Editing a nanobody against a bacterial response regulator

The target is a two-component system response regulator from a Candidatus Rokubacteria bacterium, or possibly one domain of it: MARDIDVATKDPPTVCIVENDASLRRGLVRLVRGHRLTVEAFAWPGQVLRRLQAGQLHCAVLVLDIHLGKMSGFDLHDRLTQMGLSIPTIFMTGRDDTTSRERVRRLCAKAYLVKPFEDAALIGAIRMALKETR

The starting binder is a nanobody: EVQLQESGGGLVQAGGSLRLSCAASGSTISGYQVGWYRQAPGKQREVVAVINSKGIIYYVDSVKGRFTISRDNAKNTVYLQMNSLKPEDTAVYYCNVRSERYVGLSEWGKGTLVTVSS

A model of the two together, with the target as the first chain:
Amino acid sequence: MARDIDVATKDPPTVCIVENDASLRRGLVRLVRGHRLTVEAFAWPGQVLRRLQAGQLHCAVLVLDIHLGKMSGFDLHDRLTQMGLSIPTIFMTGRDDTTSRERVRRLCAKAYLVKPFEDAALIGAIRMALKETR
Amino acid sequence: EVQLQESGGGLVQAGGSLRLSCAASGSTISGYQVGWYRQAPGKQREVVAVINSKGIIYYVDSVKGRFTISRDNAKNTVYLQMNSLKPEDTAVYYCNVRSERYVGLSEWGKGTLVTVSS
């Protein structure tokens, strides 16, 4: 295996949340910060893509709502994959269905959380995903 | 720590070609995404081309068909062949090596200036 790049780690690992519901997004930010994790939140997939294109995206874990309007969380994940990235991803949904479960499994997502979910389920999934980026 | 050194920039007339090179030292880059970004005066830095460890390549639309990215892992080097250059390609070009899994764990070169005159 090639030696890992030992880049400057002055910035702590960031959990990126993409959720278009403003109230839920704020609640998730508060939850994640309350567990001493660094978090950045986005309302729309386009915001993530603009950061990525500028080389300014910092995400060790992506917590991604499936239903984000015109572009789904799956579409965003596909765009990241097309750019050659494999960010550990946790999907959230208000609607659990067989198609979404199968898609999440094929993408090797780190977790699939059906709303409403327990705080501990999200935090546990995030912490497990962060261990894997080591 | 990996260090990146770009070369190959300079002044070229529109329609001309340049080949940029980025040599890495201090660590191998074979397991990482590598590529090129550019920043024109007064503008945000933007991706030009990236190639990941498995050979997946992405180009920004404005350079597709004109630029070709490649990597030589044995030489720990990434290249950008720039053909059919236009004045709008004028920018400082930066080499970047980054984690495919933790986006943001990356190293940047110091940049090489490309000026395309009309």
């Amino acid at each position: 295996m090639a030696r890992d790049i030992d880049v400057a780690t002055k910035d702590p690992p960031t959990v990126c949340i993409v959720e278009n519901d403003a109230s839920l997004r704020r609640g998730l930010v508060r939850l994640v910060r309350g567990h001493r994790l660094t978090v950045e939140a986005f309302a729309w997939p386009g915001q993530v893509l603009r950061r990525l294109q500028a080389g300014q995206l910092h995400c060790a874990v992506l917590v991604l709502d499936i239903h984000l309007g015109k572009m789904s969380g799956f579409d965003l994940h596909d765009r990241l994959t097309q750019m050659g990235l494999s960010i550990p991803t946790i999907f959230m949904t208000g609607r659990d269905d067989t198609t979404s479960r199968e898609r999440v499994r094929r993408l090797c997502a780190k977790a699939y959380l059906v709303k409403p979910f327990e705080d501990a389920a999200l935090i546990g999934a995030i912490r497990m995903a962060l261990k894997e980026t080591r | 720590e990996v260090q990146l050194q770009e070369s190959g920039g300079g002044l070229v007339q529109a329609g001309g070609s340049l080949r940029l090179s980025c040599a890495a030292s201090g660590s191998t880059i074979s397991g990482y995404q590598v590529g090129w970004y550019r920043q024109a005066p007064g503008k945000q830095r933007e991706v030009v081309a990236v190639i990941n460890s498995k050979g997946i390549i992405y180009y920004v639309d404005s350079v597709k068909g004109r630029f070709t990215i490649s990597r030589d892992n044995a030489k720990n080097t990434v290249y950008l062949q720039m053909n059919s250059l236009k004045p709008e390609d004028t920018a400082v070009y930066y080499c970047n090596v980054r984690s495919e899994r933790y986006v943001g764990l990356s190293e940047w070169g110091k940049g090489t200036l490309v000026t395309v005159s009309s």

Numbering runs sequentially along each chain, with no antibody scheme, and residues are the binder's unless called the target's. All structures and outcomes here are computed, not measured, and real binding may differ.

The site is mostly loops and nearby helix ends. In CDR3, E100 and V103 make backbone-to-backbone hydrogen bonds with target S86 and C59, respectively, while Y102 rests against target P13, C59 and A60. Q33 in CDR1 and N52, I56 and Y58 in CDR2 gather around target M83 and G84. Y32 lies near the target's N-terminus, and framework residues cover target Q53 to G55. This design begins as the current lead.

Is predicted binding tighter or looser after N52H + E107R? Much looser. N52 had hydrogen-bonded to the backbone of target G84, while E107 only grazed target V7 and A8. The candidate cannot be placed reliably on the target. Disturbing the asparagine's bond is a plausible cause, though the edits cannot be separated.

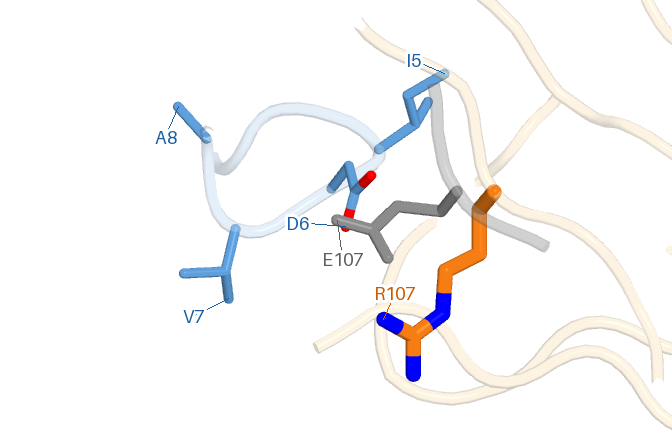
E107R beside target I5, D6, V7 and A8, with the old side chain gray, the new one orange and target residues blue. Only one of the repeated predictions is pictured each time, with dashes for its possible hydrogen bonds; only those that persist from model to model count as bonds in the text.

Which way does Y58W + L105E move predicted binding? Upward, and this candidate becomes the current lead. Tryptophan lies against target M83 as tyrosine did, while glutamate gives up most of leucine's contact with target V7. A broader ring may suit the methionine, but the contacts do not clearly explain the gain.

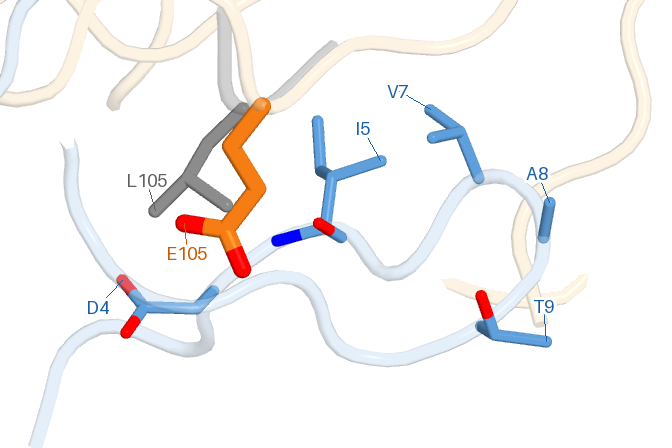
L105E near target V7, A8 and T9.

Is V103P + G104N predicted to bind worse than the current lead? Yes, far worse, and no dependable pose emerges. G104 only brushed target L57 and H58, but V103 nestled among target L57, L85 and I87 and paired with the backbone of target C59. Proline lacks an amide hydrogen and restricts the chain, so it may disrupt that pairing.

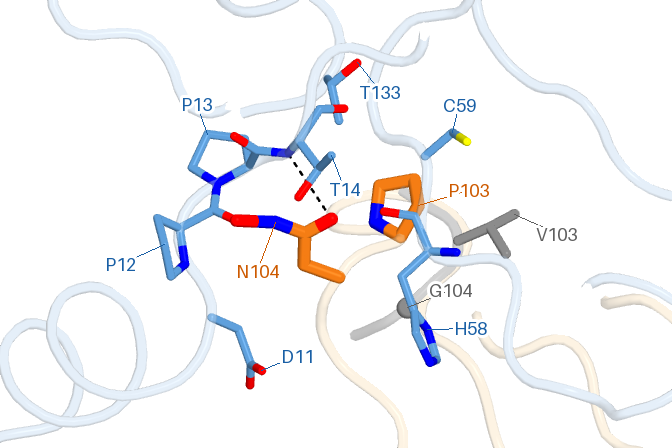
V103P + G104N with target P12, P13, T14, H58 and C59.

Would W58N + Y102M be expected to outcompete the current lead? No, it would probably lose by a wide margin. The edits remove one aromatic ring from target M83 and another from target P13, A60 and T133, and the binder's placement becomes uncertain. Losing either broad surface could be responsible.

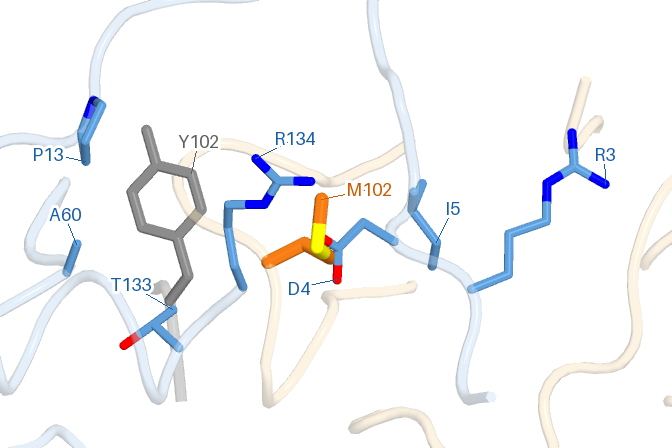
Y102M laid onto the earlier pose, near target P13, A60 and T133.

Does Y32I + W58F tighten or loosen modelled binding? It loosens it. Phenylalanine still meets target M83, but isoleucine reaches only target I5, where tyrosine also covered target D4. Both new side chains are smaller, so reduced coverage may be the cost.

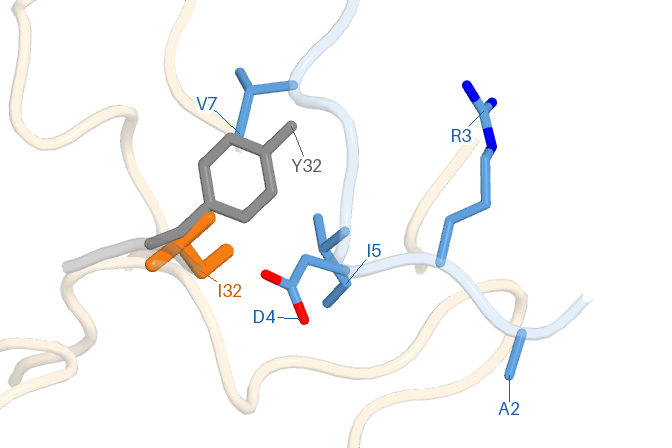
Y32I beside target R3, D4 and I5.

In which direction does Y32N + E100L shift predicted binding? Sharply downward, with no trustworthy pose. Asparagine removes the ring that lay on target D4 and I5. Leucine could in principle keep E100's backbone bond to target S86, so that contact alone does not explain the drop.

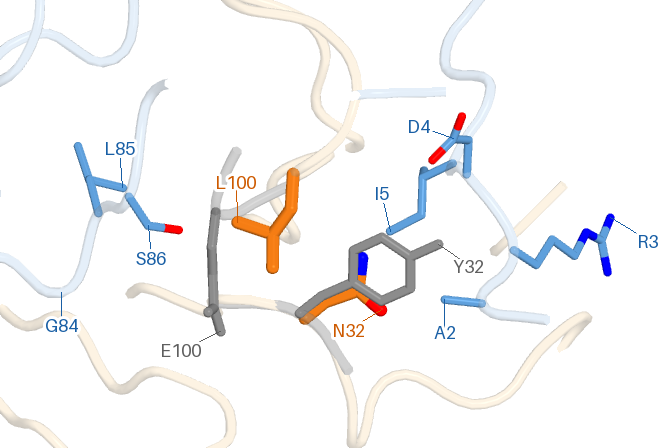
Y32N + E100L laid onto the earlier pose, with target D4, I5, L85 and S86.

Is Y32I + Y102F a poorer predicted binder than the current lead? Yes. Phenylalanine preserves tyrosine's packing against target P13, A60 and T133, whereas I32 makes no lasting contact. Both candidates containing Y32I fall behind, which casts suspicion on that edit without isolating it.

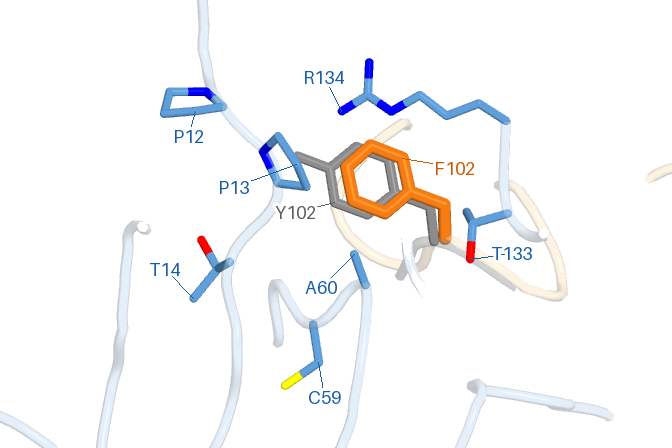
Y102F among target P13, A60 and T133.

Would Q33R + R98Q + G104N be expected to beat the current lead? Yes, by a large margin, and all three edits are carried forward. Where glycine hardly met the target, N104 hydrogen-bonds to the backbone of target P12 and T14 and rests on target P13. Its amide, able to both donate and accept hydrogen bonds, suits an exposed loop backbone. R33 keeps the bond to the backbone of target M83 and adds packing against target G84 and L85, while position 98 remains peripheral.

Nearby, R101 gains contact with target S86, and V103 loses target L57 and L85. No single edit can take the credit, but G104N's presence here suggests that proline was the trouble in V103P + G104N.

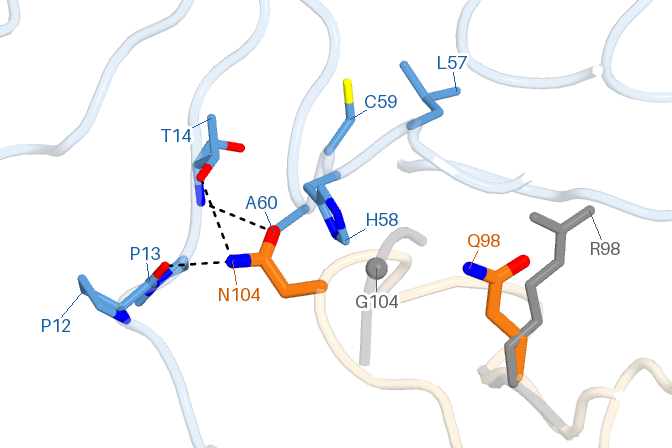
R98Q + G104N with target P12, P13, T14 and L57.

Should we expect tighter or looser binding from Y102H + N104D? Looser. Histidine gives up tyrosine's packing on target T9, P13, A60 and T133. Aspartate loses the bonds to target P12 and T14, perhaps because it lacks asparagine's donor group. The binder shifts, gaining some contacts elsewhere but breaking E100's bond to target S86.

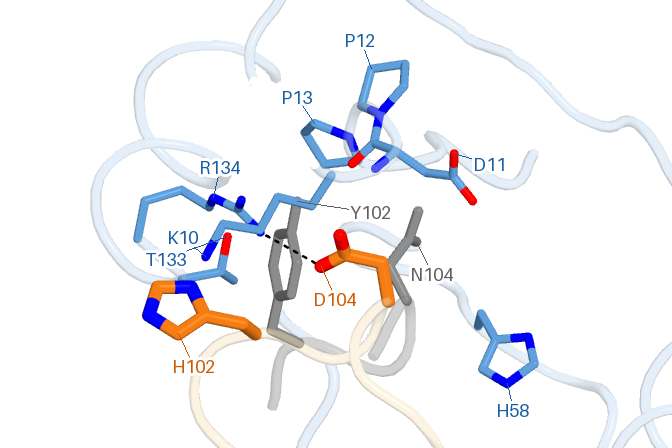
Y102H + N104D near target K10, D11, T133 and R134.

Which way does predicted binding go with W58Y + V103T + E105L? It stays about level, so the current lead is kept. Threonine retains the backbone pairing with target C59 and adds hydrogen bonds to the backbone of target L57 and C59. L105 picks up target D6 and T9, while Y58 holds target M83 but loses the contact W58 now makes with target Q82. Gains and losses may cancel.

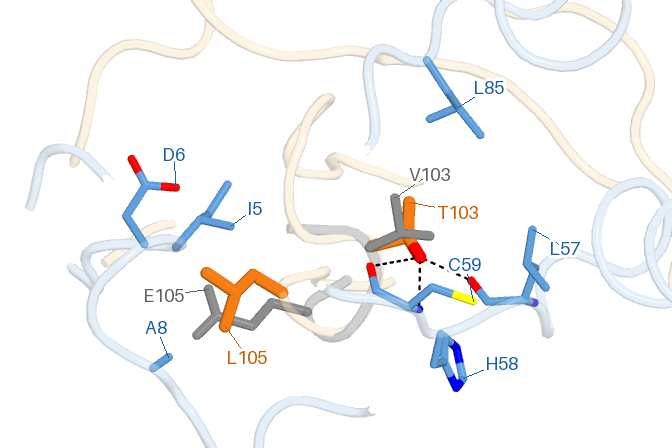
V103T + E105L with target D6, L57, C59 and L85.

Does R33N + R101Y bind worse than the current lead in the prediction? Yes, much worse, and its position on the target is unresolved. Tyrosine removes a positive charge near target K110, which looks helpful on paper. Asparagine, however, may be too short to reproduce R33's contacts with target M83, G84 and L85.

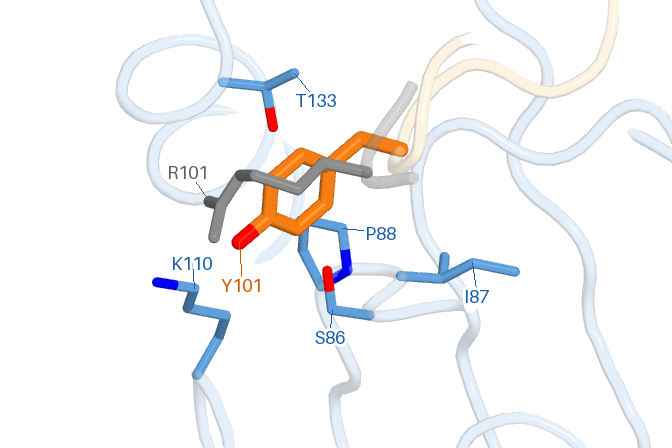
R101Y laid onto the earlier pose, near target S86, P88 and K110.

Would Y102R + N104G win a modelled contest with the current lead? No, it would likely lose. Arginine trades the ring's packing for a positive charge close to target K10, and glycine has no side chain to bond with target P12 and T14. The pose moves, and E100 again parts from target S86.

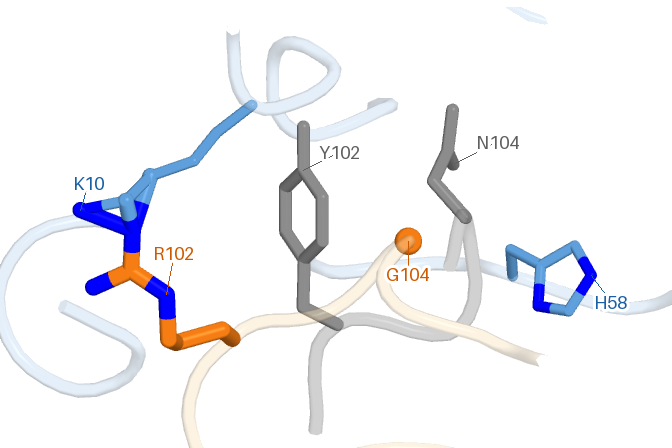
Y102R + N104G near target K10 and H58, with the old binder laid onto the new pose.

Is the computed grip tighter or looser with N52Q + S99T + Y102M? Far looser, with no convincing pose. The edits lengthen the amide that bonded to target G84, add a branch where serine skimmed target L85, and remove the ring from target P13. Y102M has accompanied a steep drop before, though any of the three could contribute.

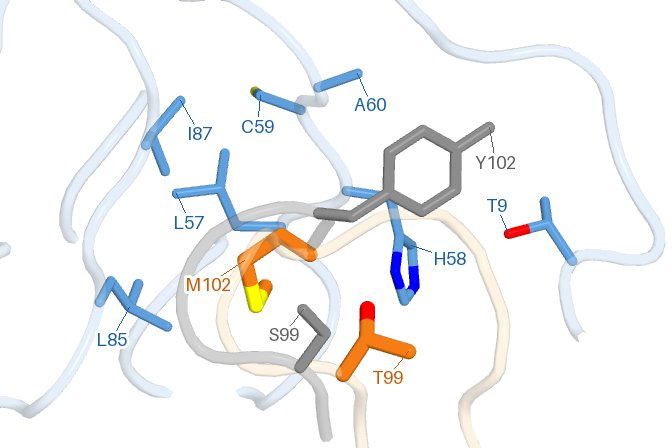
S99T + Y102M with target T9, A60 and L85.

Where does I56T + E100P take predicted binding? Steeply down, leaving the pose in doubt. I56 was only lightly touching target T81, Q82 and G84, whereas E100 paired with the backbone of target S86. Proline may be incompatible with that pairing or with the loop's shape.

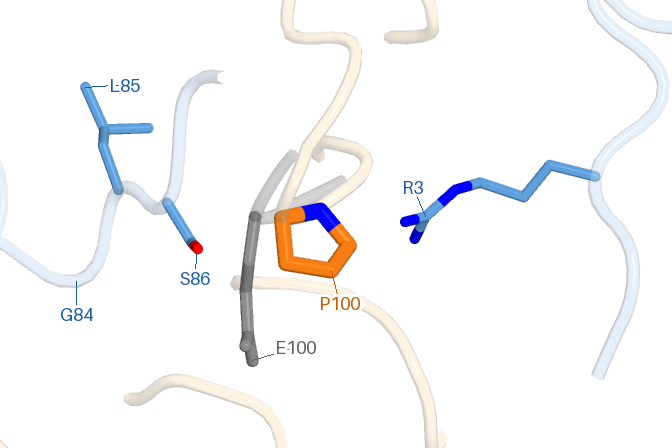
E100P beside target G84, L85 and S86.

Is W58M + E100H + E107W expected to bind worse than the current lead? Yes, far worse, and no reliable complex is predicted. E107 had no stable contact to lose, but W58 covered target Q82 and M83, and E100 bonded to target S86. Every replacement of E100 so far accompanies a large drop, always alongside other edits.

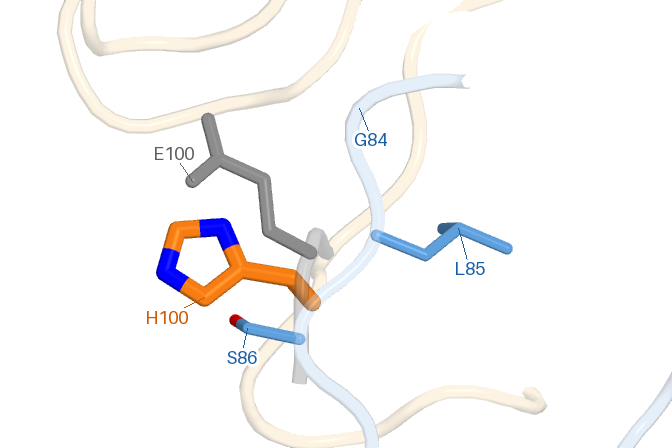
E100H laid onto the earlier pose, beside target G84, L85 and S86.

Would R101Y + V103T be predicted to outcompete the current lead? Probably not; they look evenly matched, and the lead stays. Tyrosine keeps the contact with target S86 without placing a like charge by target K110, and T103 again adds hydrogen bonds to the target backbone, yet there is no net benefit. Tolerance of R101Y here points toward R33N as the earlier liability.

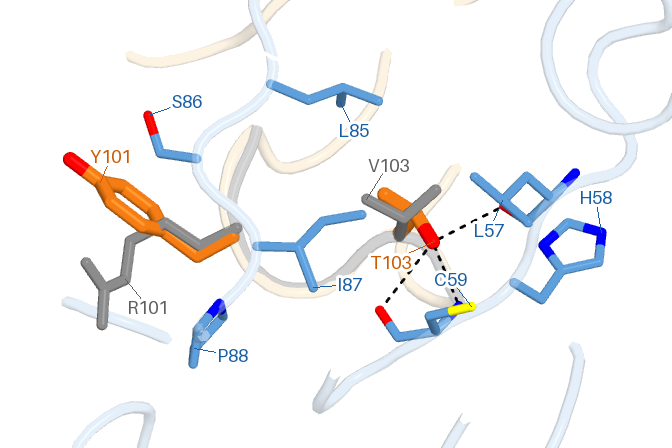
R101Y + V103T with target L57, H58, C59 and S86.

Tighter or looser predicted binding after Y102W + V103M? Neither, really, so neither edit is kept. Tryptophan still covers target P13, A60 and T133, exchanging target T9 for R134. Methionine preserves the pairing with target C59 and extends to target L57, H58 and L85. There seems to be room for larger side chains, but no clear reward.

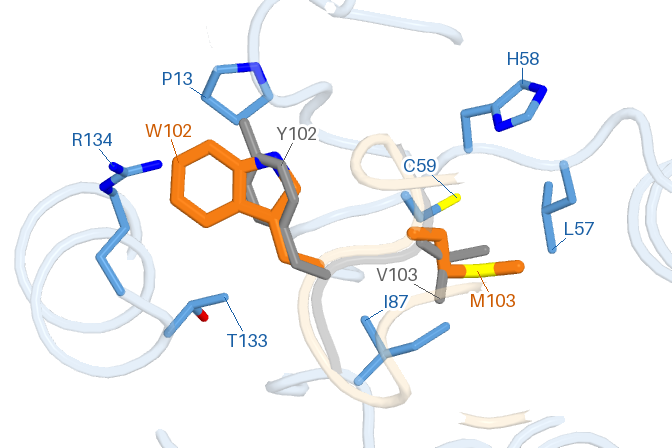
Y102W + V103M among target P13, L57, C59, T133 and R134.

In which direction does R33W + Y102I send modelled binding? Far downward. Tryptophan reproduces arginine's contacts with target M83, G84 and L85, but isoleucine finds no steady hold where tyrosine sat. The binder shifts and V103 loses its backbone bond to target C59, making the missing ring at 102 the likelier cause.

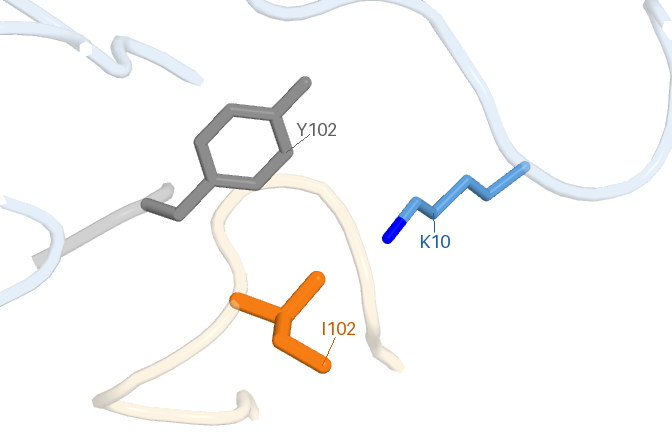
Y102I near target K10, with the old binder laid onto the new pose.

The best design overall carries Q33R + Y58W + R98Q + G104N + L105E. Its interface is modelled with confidence, and it is predicted to bind far better than the start: EVQLQESGGGLVQAGGSLRLSCAASGSTISGYRVGWYRQAPGKQREVVAVINSKGIIWYVDSVKGRFTISRDNAKNTVYLQMNSLKPEDTAVYYCNVQSERYVNESEWGKGTLVTVSS

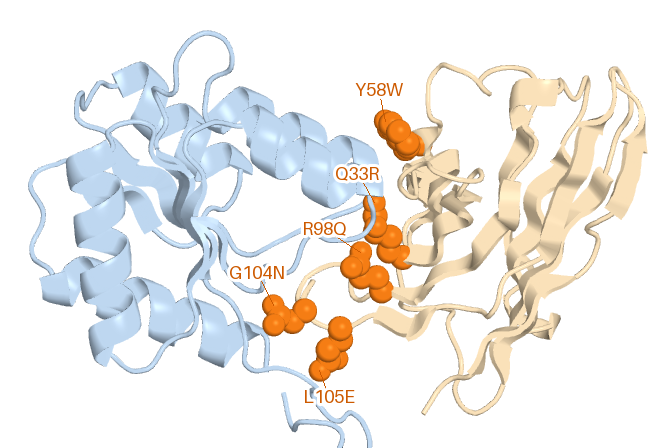
The whole final complex, with the target pale blue, the binder pale orange and side chains that differ from the start as orange spheres.

For this target, the predictions favor a binder that hydrogen-bonds to exposed loop backbone and packs around those bonds. In CDR3, they favor a large aromatic at 102 against target P13, A60 and T133, and asparagine at 104 to reach target P12 and T14. Position 103 should keep its backbone pairing with target C59, as valine, threonine and methionine can, and glutamate is best retained at 100 opposite target S86. Around target M83 and G84, the favored set is a long hydrogen-bond donor such as arginine at 33, asparagine at 52 and an aromatic at 58. Framework Y37, V47 and W108 complete the interface at target Q53 to G55.

Because the edits come in groups, these preferences are inferences. With that caution, the predictions argue against proline at 100 or 103, histidine or non-aromatic residues at 102, and smaller replacements for Y32. They favor preserving the backbone bonds and aromatic packing over simply adding contacts.